User: What surface does this nanobody cover on its target, a ricin B lectin domain-containing protein from a grass?

Target: MCYYFFSDHVLDGFEYTHMMQHWIKDMKYSTRVKDEEGYPAMALVNKASGEALKHSLGQSHPVRLTRYNPDTLDESVLWTESRDVGAGYRCIRMVNNIYLNFDALHGDKDHGGVRDGTTLILWEWTEGDNQRWKIVAW

Starting nanobody: QVQLVESGGGLVQAGGSLRLSCVVSGSISKRYNMGWYRQAPGKQRELVAAIGSMGYKDYVDSVKGRFTISKDNAKKTVYLQMNSLKPEDTADYFCNLKIYDGGLREVWGQGTQVTVSS

Model: It covers a patch made mostly of loops, including target Gln59, Ser60, Leu105 and Glu124, with Asp103 and Trp123 on strands. The binder's CDR2 loop lies along Glu124, CDR1 reaches Asp103 and Gln59, and CDR3 rests against Ser60 and Leu105. All structures and outcomes here are computed predictions, not laboratory measurements. Numbering is sequential along each chain.

User: What does M54R/I99D do as a first step?

Model: Computed binding goes down from the start. Binder Met54 originally lies against target Glu124, while binder Ile99 has no steady contact. The variant cannot be placed reliably, and neither change can be blamed alone.

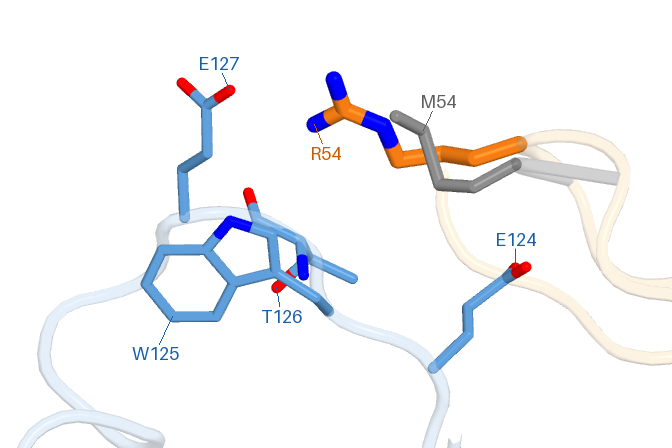
M54R near target Glu124, Trp125, Thr126 and Glu127, with the old side chain gray, the new one orange and target residues blue. Only one of the repeated predictions is pictured each time, with dashes for its possible hydrogen bonds; the text counts only contacts that most of the models share.

User: And R31Q/S53Y?

Model: It ranks lower than the start, with no dependable binding position. Glutamine cannot keep binder Arg31's salt bridge to target Asp103, and tyrosine may crowd the spot where binder Ser53 meets target Glu124. Either could be responsible.

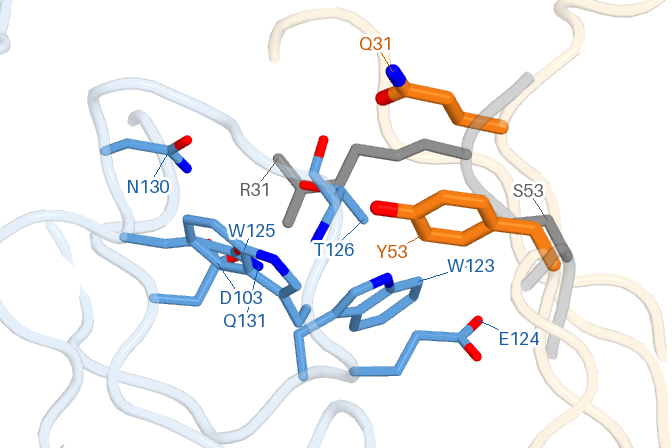
R31Q/S53Y laid onto the earlier pose, near target Asp103, Trp123 and Glu124.

User: What about K98R?

Model: Predicted affinity rises, making this the running best. In CDR3, Lys98 only rests against target Ser60, whereas Arg98 touches and hydrogen-bonds to both Ser60 and His61. Arginine's broad guanidinium group probably suits this polar loop.

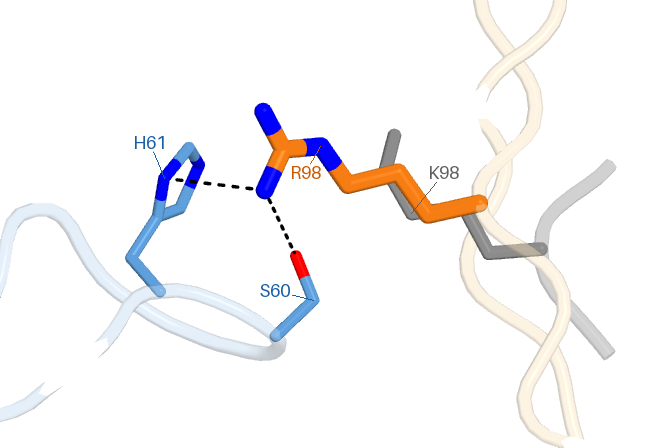
K98R beside target Ser60 and His61.

User: How does Y32K/G103R fare on top of that?

Model: It is a poorer predicted binder. Both positions only graze the target, before and after. Elsewhere, binder Arg98 and Tyr100 lose hydrogen bonds to target His61 and Asp103 respectively, so the cost may be indirect.

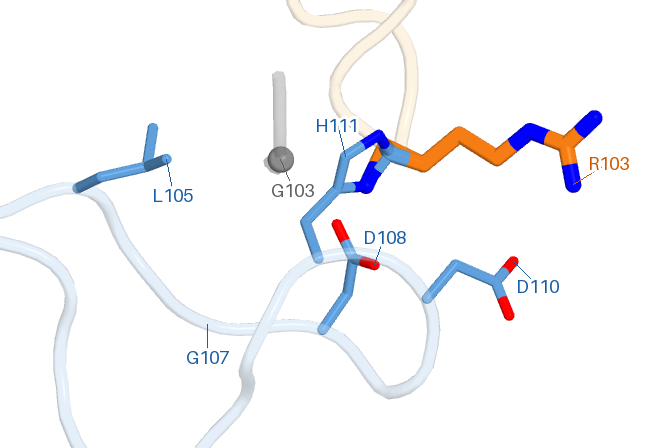
G103R near target Leu105, Asp108 and His111.

User: What happens with G102L?

Model: Computed binding is about level, so the running best stays. Gly102 in CDR3 skims target His106 through Asp108, and leucine finds no lasting partner.

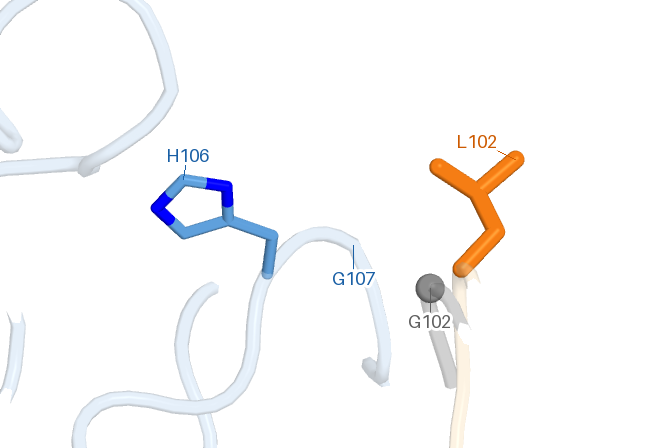
G102L near target His106 and Gly107.

User: And Y56D?

Model: Predicted affinity falls sharply. Tyr56 in CDR2 nestles against target Gln59, Tyr99, Leu100 and Glu124 and hydrogen-bonds to Asn97. With aspartate, the binder's placement is uncertain, plausibly because the ring is gone and a negative charge approaches Glu124.

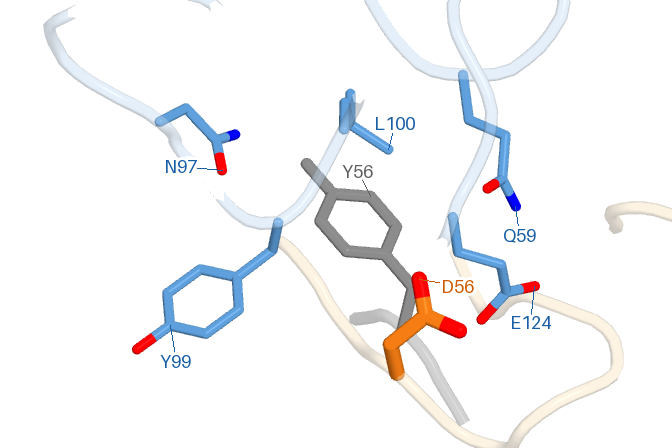
Y56D laid onto the earlier pose, among target Gln59, Asn97, Tyr99, Leu100 and Glu124.

User: What does L104K do?

Model: It ranks far lower than the running best. Leu104 in CDR3 sits against target Ser60 and Leu105, while the lysine variant has no convincing fit. Partly burying a charge beside a leucine is probably costly.

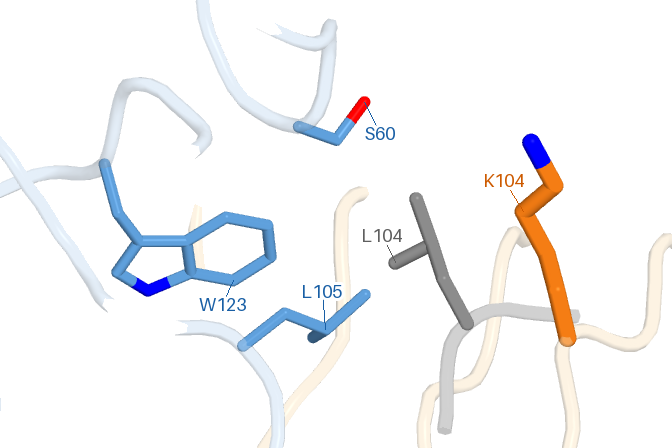
L104K beside target Ser60, Leu105 and Trp123.

User: How about R98Y/Y100R?

Model: This is expected to be a much weaker binder, and its position is unresolved. The step replaces both binder Arg98, bonded to target Ser60 and His61, and binder Tyr100, which hydrogen-bonds to target Asp103 and Asn130 and touches Leu105 and Trp123. Their effects cannot be separated.

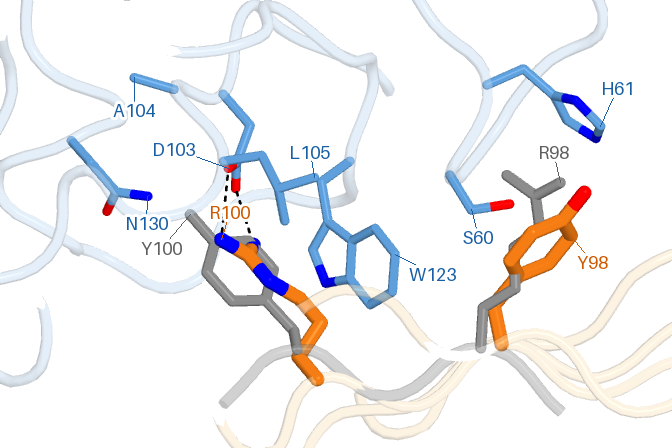
R98Y/Y100R near target Ser60, His61, Asp103 and Trp123.

User: And L104E?

Model: Computed binding goes down steeply, leaving no trustworthy arrangement. Both charges fare badly in place of binder Leu104, suggesting that the surface at target Leu105 prefers a nonpolar partner.

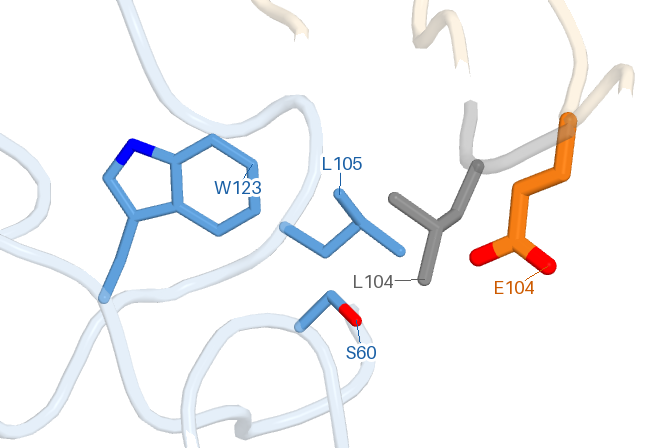
L104E beside target Ser60, Leu105 and Trp123.

User: What comes of N33D?

Model: It gives a far poorer predicted binder. Asn33 in CDR1 touches and hydrogen-bonds to target Gln59. Aspartate is similar in size, but its side chain is charged and cannot donate a hydrogen bond, which may explain why no clear binding mode emerges.

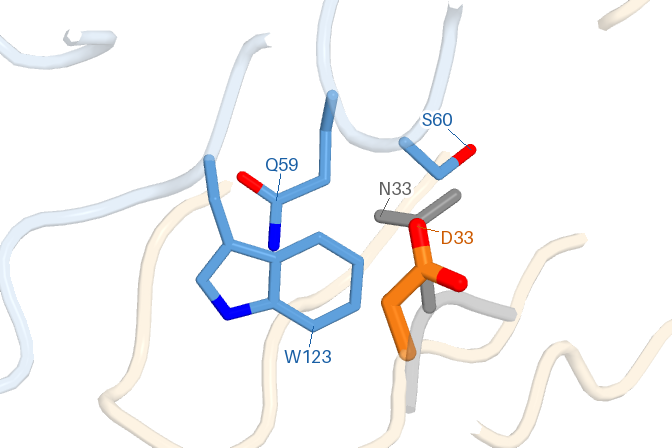
N33D near target Gln59, Ser60 and Trp123.

User: How does R31Q/Y100L compare?

Model: It ranks lower than the running best. Binder Arg31 leans on target Thr126, which glutamine only brushes. Binder Leu100 makes nonpolar contact with target Leu105, Ile121 and Trp123 but lacks tyrosine's hydrogen bonds. Either loss might matter.

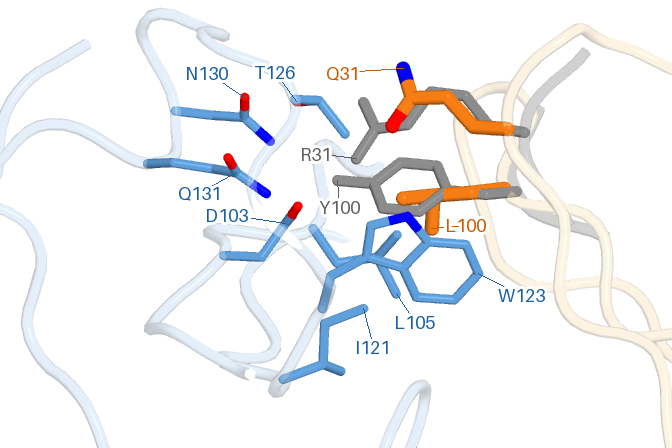
R31Q/Y100L among target Asp103, Leu105, Ile121, Trp123 and Thr126.

User: And G52S?

Model: Predicted affinity falls a long way, and the complex becomes uncertain. Gly52 in CDR2 only just reaches target Gln59 and Glu124. There may be no room for a side chain, or the loop may need glycine's backbone freedom.

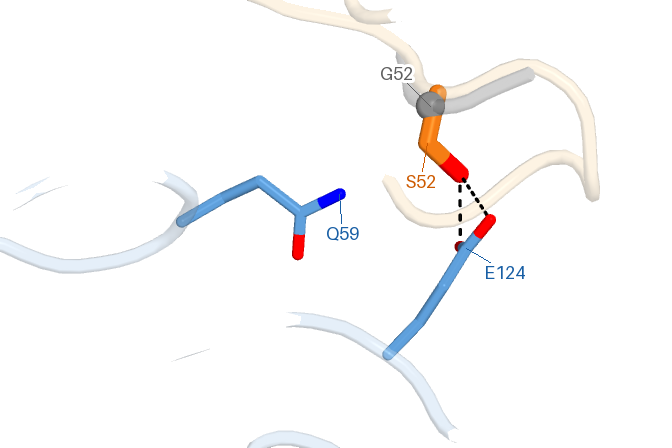
G52S near target Gln59 and Glu124.

User: What about L104I?

Model: Computed binding goes up, and the change joins K98R in the running best. Isoleucine touches target Ser60 and Leu105, as leucine does. Binder Met54 gains contact with target Thr126, while binder Arg98 loses its hydrogen bond to target His61. These contacts do not clearly explain the gain.

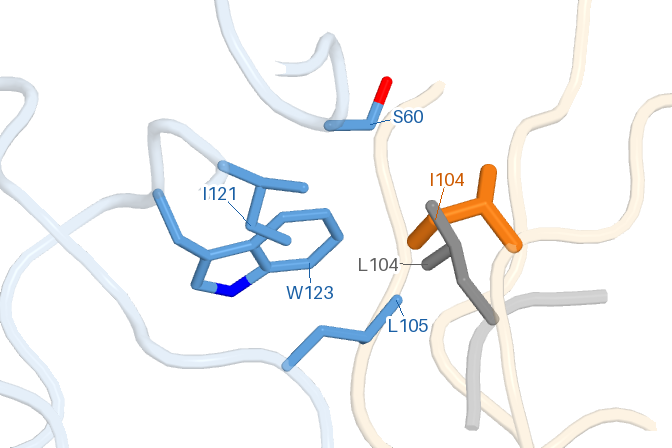
L104I beside target Ser60, Leu105, Ile121 and Trp123.

User: What does S53G/Y100P do?

Model: It ranks higher, and both changes are carried forward. Binder Gly53 keeps the backbone hydrogen bond to target Glu124. Binder Pro100 gives up tyrosine's hydrogen bonds to target Asp103 and Asn130, retaining only the contact with Trp123. Binder Arg31 leaves target Thr126, regains its salt bridge to Asp103 and lies against Trp123. Proline may make room for that arginine, but neither change is tested alone.

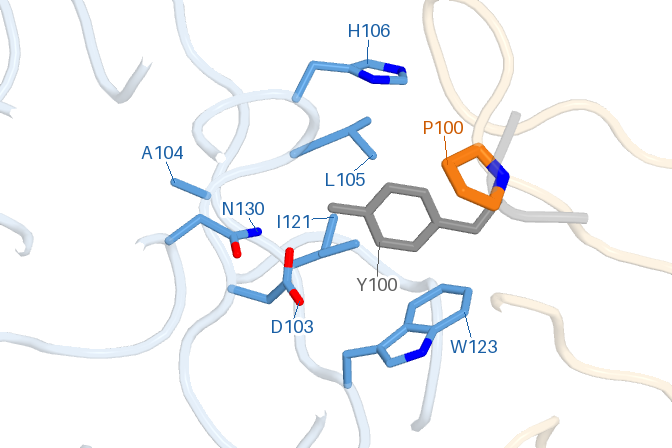
Y100P near target Asp103, Leu105, Trp123 and Asn130.

User: And Y56N?

Model: The variant is expected to be a far weaker binder than the new running best. Binder Asn56 still holds target Glu124 but loses tyrosine's contacts with Gln59, Asn97, Tyr99 and Leu100. Since a neutral replacement also suffers, losing the large aromatic side chain probably matters regardless of charge.

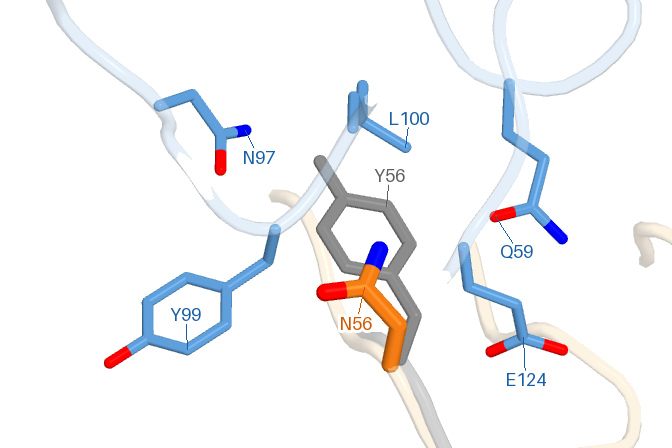
Y56N among target Gln59, Asn97, Tyr99, Leu100 and Glu124.

User: How does the step G52L/D101G turn out?

Model: Computed binding goes down heavily, with no reliable placement. Binder Asp101 merely grazes target His106 beforehand. Crowding at binder position 52 would fit the G52S result, although D101G may contribute.

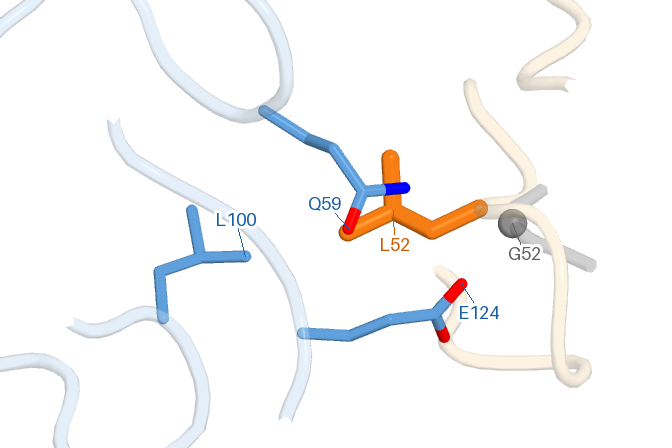
G52L laid onto the earlier pose, near target Gln59, Leu100 and Glu124.

User: And G102N/I104T?

Model: Predicted affinity falls. Binder Asn102 lacks the backbone hydrogen bond that Gly102 now makes to target His106. Binder Thr104, smaller and more polar than isoleucine, loses target Leu105 and scarcely reaches Ser60. Both losses may count.

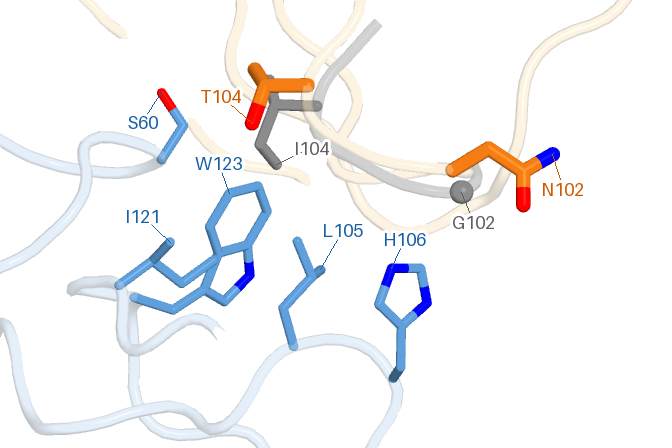
G102N/I104T near target Ser60, Leu105 and His106.

User: Which design is best overall?

Model: The one carrying S53G/K98R/Y100P/L104I. It ranks far higher than the start, though its predicted interface is only moderately confident.

Final nanobody: QVQLVESGGGLVQAGGSLRLSCVVSGSISKRYNMGWYRQAPGKQRELVAAIGGMGYKDYVDSVKGRFTISKDNAKKTVYLQMNSLKPEDTADYFCNLRIPDGGIREVWGQGTQVTVSS

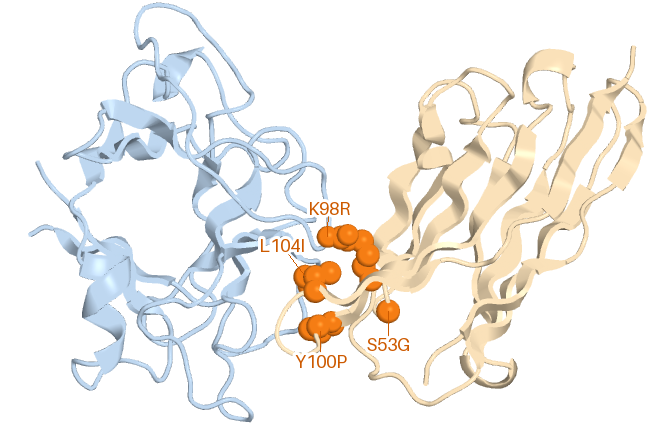
The whole final complex, target pale blue and binder pale orange, with side chains that differ from the start as orange spheres.

User: What does this target want from a binder?

Model: In CDR2, the predictions favor Tyr56 against target Tyr99 and Leu100, glycine at binder position 52, and backbone hydrogen bonds to target Glu124. In CDR1, they favor the neutral amide Asn33 beside target Gln59, and probably Arg31 opposite target Asp103, though that arginine is never changed alone.

In CDR3, they favor Arg98 at target Ser60 and His61, and a nonpolar residue at position 104, preferably isoleucine, against target Leu105. Binder Pro100, resting on target Trp123, is supported only together with binder Gly53.

They argue against a side chain at binder position 52, a small polar residue at 56, aspartate at 33 and either charge at 104.